Substitutions in a minibinder against a PLAT domain-containing protein

The target is a PLAT domain-containing protein from Nepetoideae.

Target sequence: MEIKHLSLKLLILFSCIVYTYGNATDCVYTIYVETGNIPLAGTRSNLTLFLSDSTKAQLPIVNLKDWGLMGSAHNYFGHGEVDLFAGKGPCLRGPVCSIIIVLDGFDNWYCQSIEITTVGSGKSCSQKKFEVKKWLDVIKGSAVILQDECSDDDDDSVVGNDPLGRSKE

Starting binder sequence: GIEEFKERVKELLEEDPEKALEEVEEKEELPPRTKRRMKMVIRNYMESEDKEEGLELAYAALDIILARFLRERAEQ

This is the structural model for those sequences.
Amino acid sequence: MEIKHLSLKLLILFSCIVYTYGNATDCVYTIYVETGNIPLAGTRSNLTLFLSDSTKAQLPIVNLKDWGLMGSAHNYFGHGEVDLFAGKGPCLRGPVCSIIIVLDGFDNWYCQSIEITTVGSGKSCSQKKFEVKKWLDVIKGSAVILQDECSDDDDDSVVGNDPLGRSKE
Amino acid sequence: GIEEFKERVKELLEEDPEKALEEVEEKEELPPRTKRRMKMVIRNYMESEDKEEGLELAYAALDIILARFLRERAEQ
């Protein structure tokens, strides 16, 4: 009886480890979006993100505000704000290392940074921060930004440290 | 410490989320912005329709809020 319960707990934990990136097992994606602290940086527009690993597989997040954890009445992407989003989606085969940011509207936005943490079933697997530091501006033709930072060390956590992800080679 | 507090809040989410809100507010080590984010995550969970998924998202969010606070404090 107790051995079966331990084996089930180990099987659940191994579901995160045994399944390679891009398996049917879902991951939790937690996203911090920092709007710049400069005049008029905020937007009332929504965003669409495409997260990618080094294989170029994409996870689309259409209408990022739908993932907002700060409530539907919250003014997301406000001047100087750091907003928090989370949702579930298919796991990518590798850590997030590339992002496409799409501004869905004419209200210009200064994106300071976007930080993505990817966790399988309650464990932290990888973390990547993109220092965007750019205006997105439909009129100037910059409503879509690609930040491609893929490398062998795709987990851009502080000093490359991912304590739970050390089971990766 | 902050790690023990985090686990306490996560335990309270399942049993008494109103108490979790109170304990976050009373935690003197946390700056007001961090407290606000944690309380909003807890309230978002309380209003969620799918409690199992909502709890999973809340756990992930609380982990990241406090990890980011600790990282920013260490970088000063």

All structures and outcomes here are predicted by computation, and none has been verified by measurement.

1. Problem: Is predicted binding up, down or flat after the substitution M40I in the starting binder? Solution: Down. M40, on binder helix 3, rests against target M70, whereas the isoleucine variant cannot be placed reliably. A shorter, branched side chain may not reach that partner as well. The starting design remains the running best.

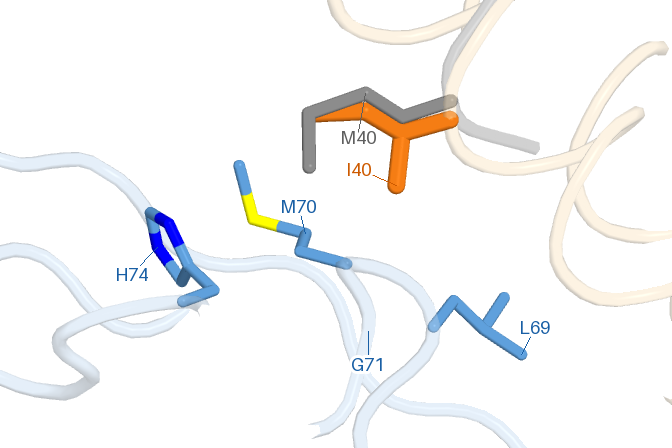
M40I, with the old side chain gray, the new one orange, and target L69, M70, G71 and H74 blue. Each close-up shows one of several predicted models, with close polar atoms joined by dashes; the discussion ignores those that don't recur across predictions.

2. Problem: Does E56A make the modelled binder–target association less stable? Solution: Yes, it becomes less stable. E56, on binder helix 4, touches target V28 and forms a salt bridge with target K88. The variant's position is uncertain, but alanine has no charge to sustain that bridge, which probably contributes.

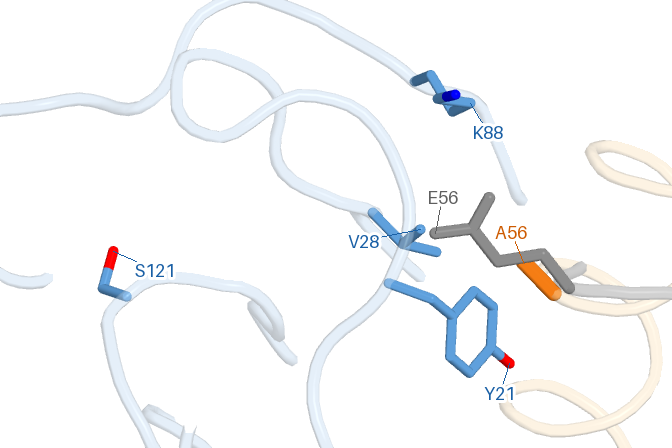
E56A beside target Y21, V28, K88 and S121.

3. Problem: Classify the effect of E56K on predicted binding as increased, decreased or unchanged. Solution: Decreased. Lysine puts a positive charge where the binder's glutamate pairs with target K88. Repulsion is a reasonable inference, although there is no dependable complex to show it.

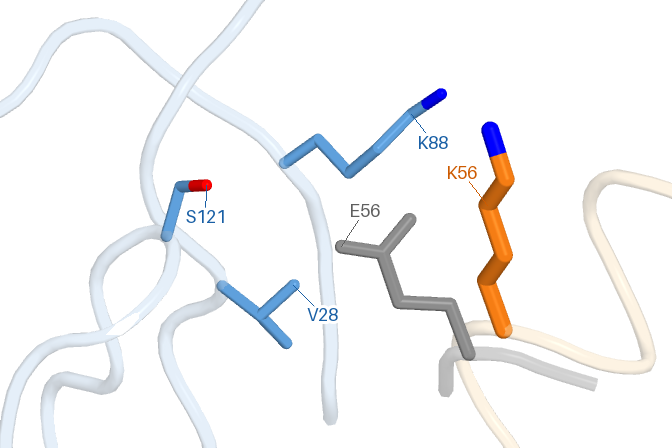
E56K beside target V28, K88 and S121.

4. Problem: Does V41M help or hurt predicted binding? Solution: It helps greatly. V41, on binder helix 3, only grazes target L69 and L84, while methionine settles against L69. Its longer, flexible side chain appears to span a gap to this hydrophobic patch. The V41M design becomes the running best.

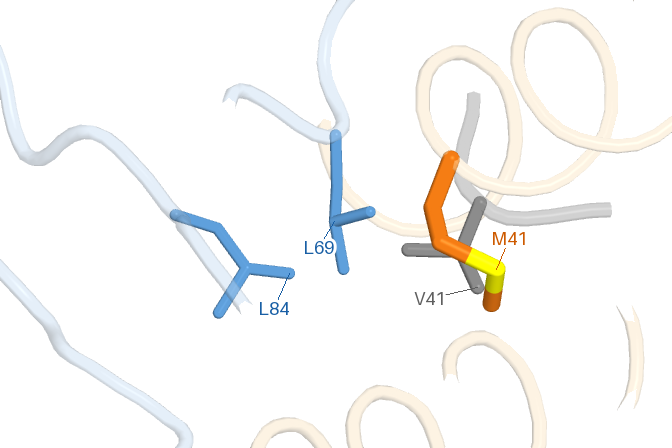
V41M with target L69 and L84.

5. Problem: Assess whether K10A damages predicted binding. Solution: It does, severely. Neither lysine nor alanine at this site on binder helix 1 keeps a contact with the target, yet binder M41 loses its packing against target L69. The effect may be indirect; the contacts do not reveal its cause.

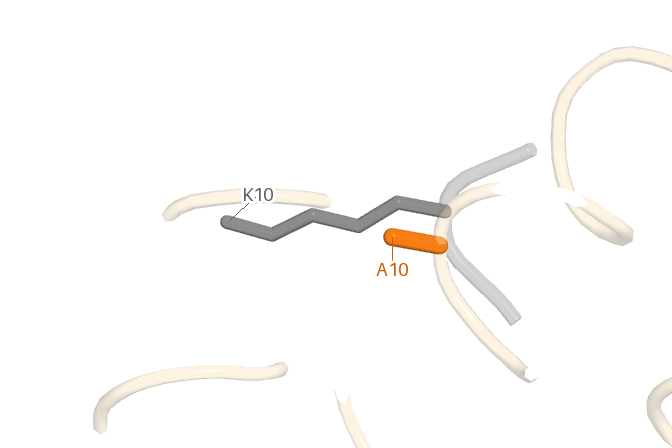
K10A, with no target residue near enough to draw.

6. Problem: Is predicted binding lost with I64R? Solution: Yes, it declines sharply. I64, on binder helix 4, lies against the target's strand residues T30, Y32 and T117. The arginine variant has no trustworthy placement, perhaps because a long, charged side chain fits poorly where a compact, nonpolar one sits.

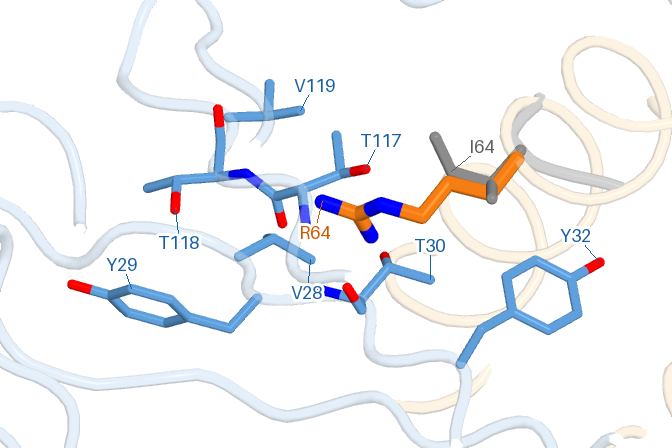
I64R laid onto the earlier pose, near target T30, Y32 and T117.

7. Problem: Is modelled binding up, down or flat after R68M? Solution: Far down. R68, on binder helix 4, leans on target Y32 and makes a salt bridge with target E115. Methionine could offer packing but cannot pair with a charge. That is the likely cost, though the new contacts are unresolved.

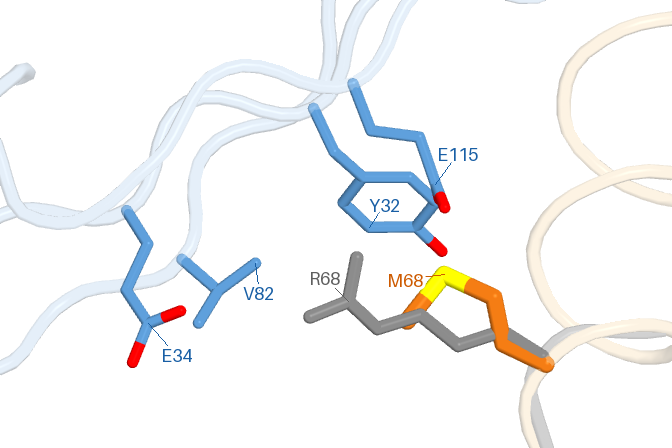
R68M laid onto the earlier pose, near target Y32, E34, V82 and E115.

8. Problem: Does I64K make the predicted association less stable? Solution: Yes, much less stable. Lysine keeps packing against target T30 and Y32, adds I31, forms a salt bridge with E115 and hydrogen-bonds to T117. Binder R68 gains target V82 but loses its own bridge to E115, while binder R37 and M41 lose target Y32 and L69, respectively. The new polar contacts seem to displace more valuable ones.

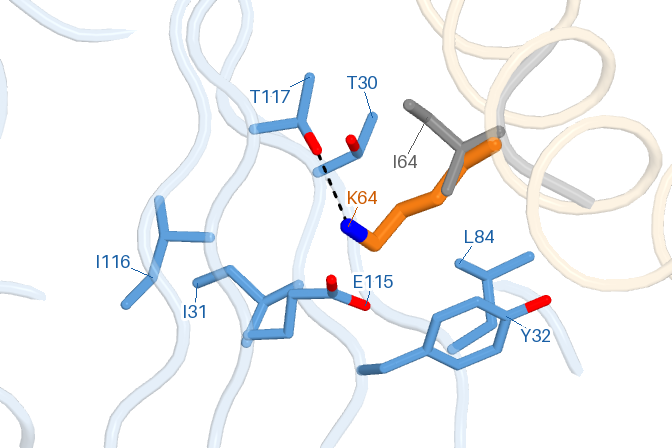
I64K among target T30, I31, Y32, E115 and T117.

9. Problem: Is computed binding increased, decreased or unchanged by M41Y? Solution: Greatly decreased. Binder M41 meets target L69, but with tyrosine no convincing bound arrangement emerges. The rigid ring may be too bulky for a space that accepts methionine.

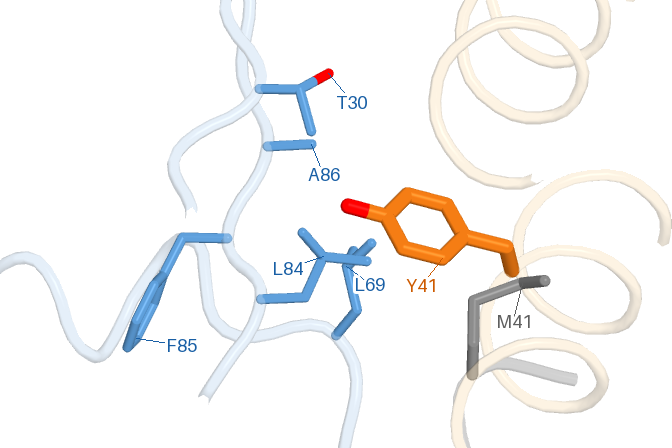
M41Y near target T30, L69, L84, F85 and A86.

10. Problem: Does I65T help or hurt modelled binding? Solution: It hurts badly. I65, on binder helix 4, contacts target L84; threonine instead hydrogen-bonds to target Y32. Binder M41 picks up L84, but binder R37 loses Y32. The hydrogen bond apparently does not repay the lost nonpolar packing.

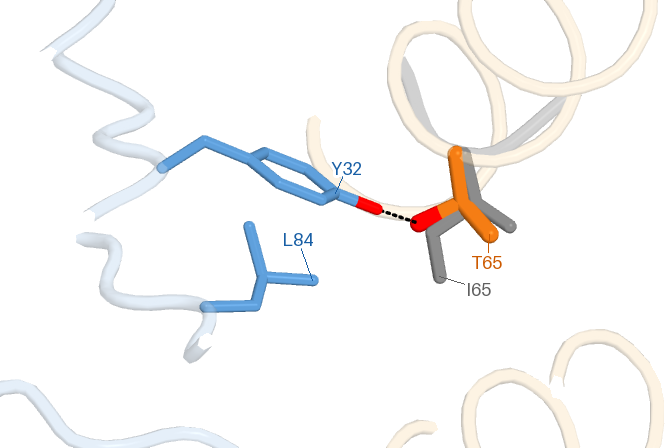
I65T with target Y32 and L84.

11. Problem: Assess whether E56R damages predicted binding. Solution: It does, heavily. In the running best, binder E56 touches target V28 and K88 and pairs with the latter's charge. The arginine variant's contacts are uncertain, but as in round 3, a positive side chain probably makes a poor neighbour for K88.

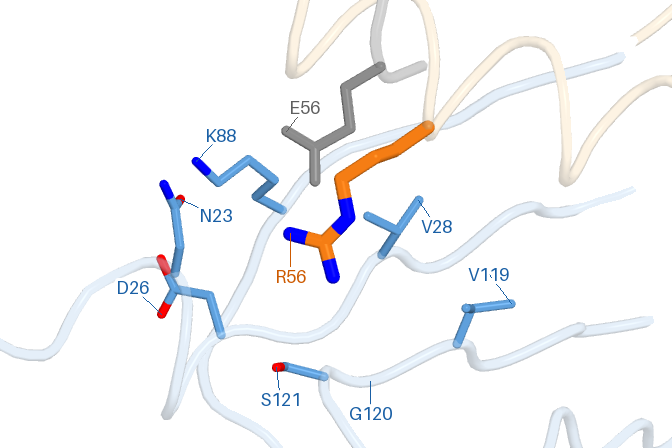
E56R near target D26, V28, K88 and S121.

12. Problem: Is computed binding lost with E56Y? Solution: Yes, it falls steeply. Tyrosine offers a broad surface but cannot replace the salt bridge to target K88, and the variant has no reliable fit. With small, aromatic and positive replacements all faring worse, the negative charge seems to matter.

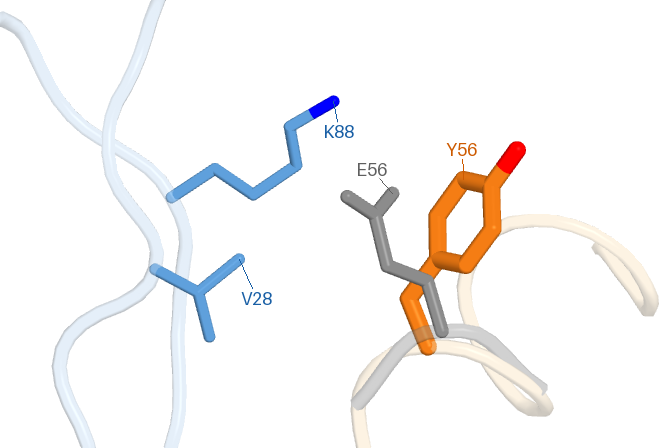
E56Y laid onto the earlier pose, beside target V28 and K88.

13. Problem: Is predicted binding up, down or flat after A61Q? Solution: Down by a wide margin. A61, on binder helix 4, just brushes target T30, L69 and L84. Light contact need not mean spare room: glutamine may crowd this mostly nonpolar spot, although its placement is unclear.

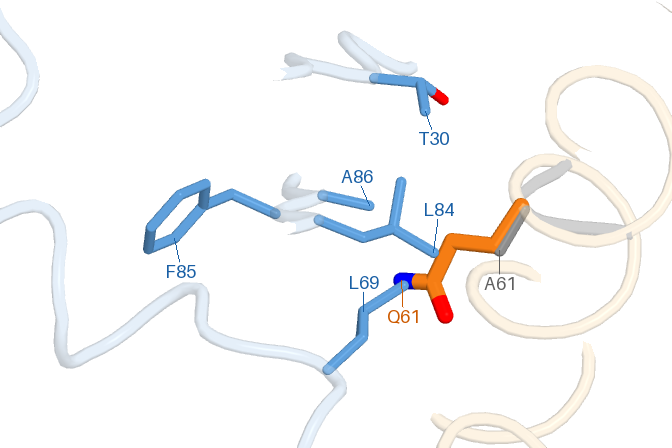
A61Q laid onto the earlier pose, near target T30, L69 and L84.

14. Problem: Does R37M make the modelled association less stable? Solution: No, it becomes far more stable. R37, on binder helix 3, touches target Y32 and V82 and hydrogen-bonds to the V82 backbone. Methionine gives up that bond, keeps both packing partners and adds target M70 and L84. Binder M41 also reaches L84. An uncharged, flexible chain likely suits this hydrophobic cluster better. R37M/V41M becomes the running best.

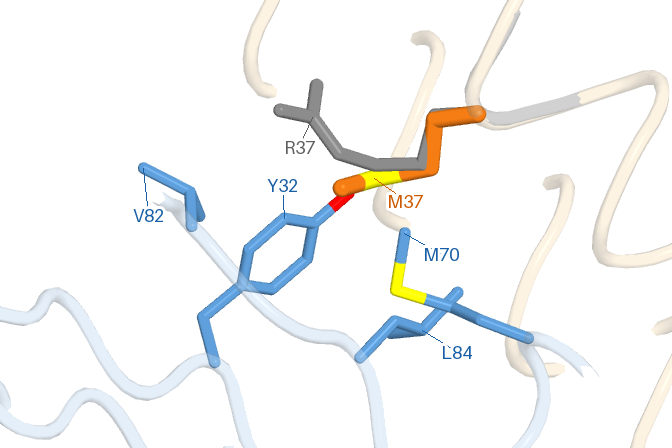
R37M, with the old binder laid onto the new pose, among target Y32, M70, V82 and L84.

15. Problem: Classify predicted binding after M41L as increased, decreased or unchanged. Solution: Strongly decreased. Methionine spans target L69 and L84, while leucine keeps only L69, although binder A61 now meets L84. Hydrophobicity alone seems insufficient here, and methionine's unbranched reach may be the difference.

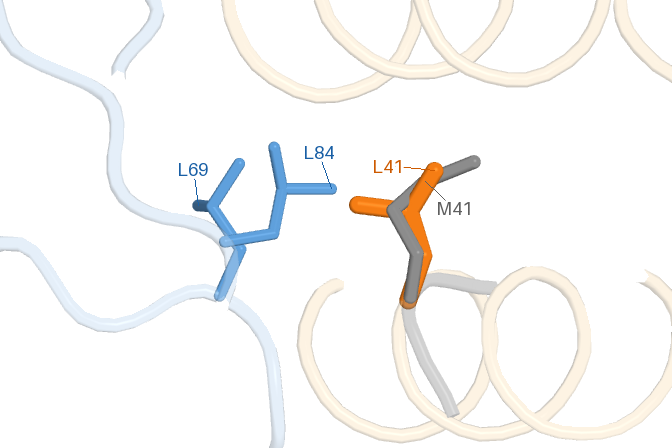
M41L with target L69 and L84.

16. Problem: Does M37Y help or hurt computed binding? Solution: It hurts greatly. Tyrosine retains target M70 and V82 and hydrogen-bonds to the V82 backbone, but loses Y32 and L84. Binder M41 parts from target L69 and L84, and binder N44 loses its hydrogen bond to the target G71 backbone. Binder R33 gains V82, while binder R68 comes near the like-charged target K129. The ring may push the surrounding interface out of register.

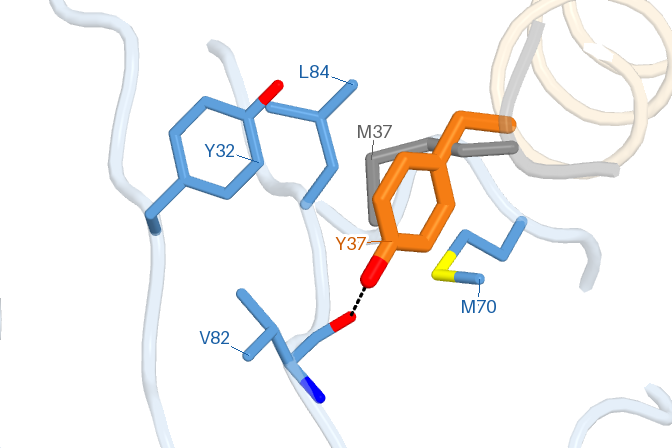
M37Y among target Y32, M70, V82 and L84.

17. Problem: Assess whether R68H damages modelled binding. Solution: It does, severely. Histidine still touches target Y32, but a hydrogen bond replaces the salt bridge to target E115. Binder M37 also loses target L84, and binder M41 loses target L69 and L84. Together with round 7, this suggests a need for arginine's length and charge.

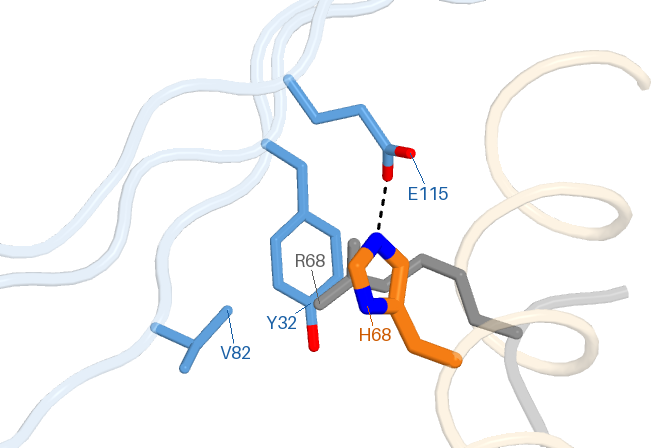
R68H beside target Y32, V82 and E115.

18. Problem: Is predicted binding lost with L57I? Solution: Yes, it drops sharply. L57, on binder helix 4, lies over target A86 and G87, whereas isoleucine contacts target L69 and K88. Binder M41 loses target L84, and binder N44 loses both its packing and its hydrogen bond with target G71. Branching nearer the backbone may change how the helices sit.

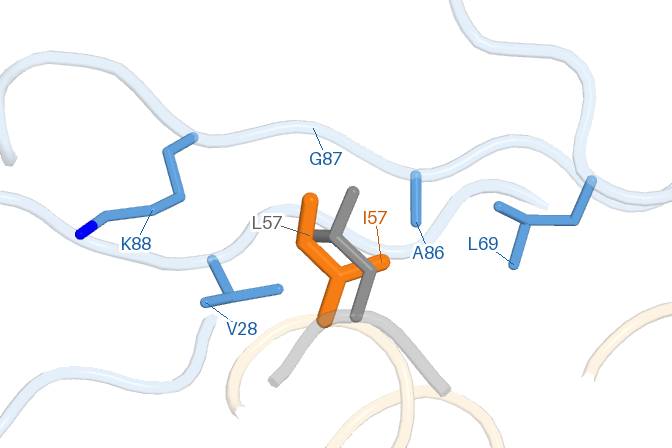
L57I near target V28, L69, A86, G87 and K88.

The best design overall carries R37M/V41M. It is predicted to bind far better than the starting design, and its interface is modelled with confidence.

Final binder sequence: GIEEFKERVKELLEEDPEKALEEVEEKEELPPRTKRMMKMMIRNYMESEDKEEGLELAYAALDIILARFLRERAEQ

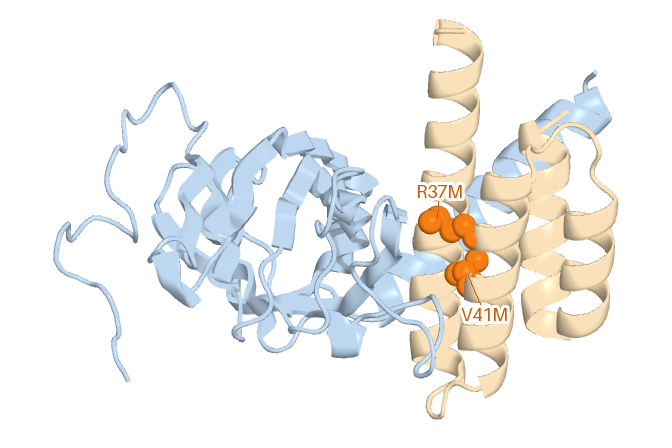
The final complex, with the target pale blue, the binder pale orange and the side chains that differ from the start as orange spheres.

Against this target, the predictions favor a nonpolar centre flanked by complementary charges, carried on binder helices 3 and 4. On helix 3, flexible methionines at 37 and 41 together cover target Y32, L69, M70, V82 and L84, while binder M40 meets target M70 and H74. On helix 4, the preferred residues are leucine at 57 over target A86 and G87, a small alanine at 61, isoleucine at 64 against target T30, Y32 and T117, and isoleucine at 65 against target L84.

Around that centre, the predictions favor an acidic side chain at binder 56 for target K88 and arginine at binder 68 for target E115. Binder R36 and R71 form salt bridges with target E81 and E115, respectively, binder N44 bonds to the target G71 backbone, and binder E53 touches target K88, though no round tests these four positions.

The changes to avoid, by these predictions, are aromatic rings at binder 37 or 41, branched side chains at 40 or 41, a larger polar residue at 61, positive charge at 64, polarity at 65, and loss of the matching charge at 56 or 68. Even a conservative swap such as L57I, or one away from the interface such as K10A, can carry a large predicted cost.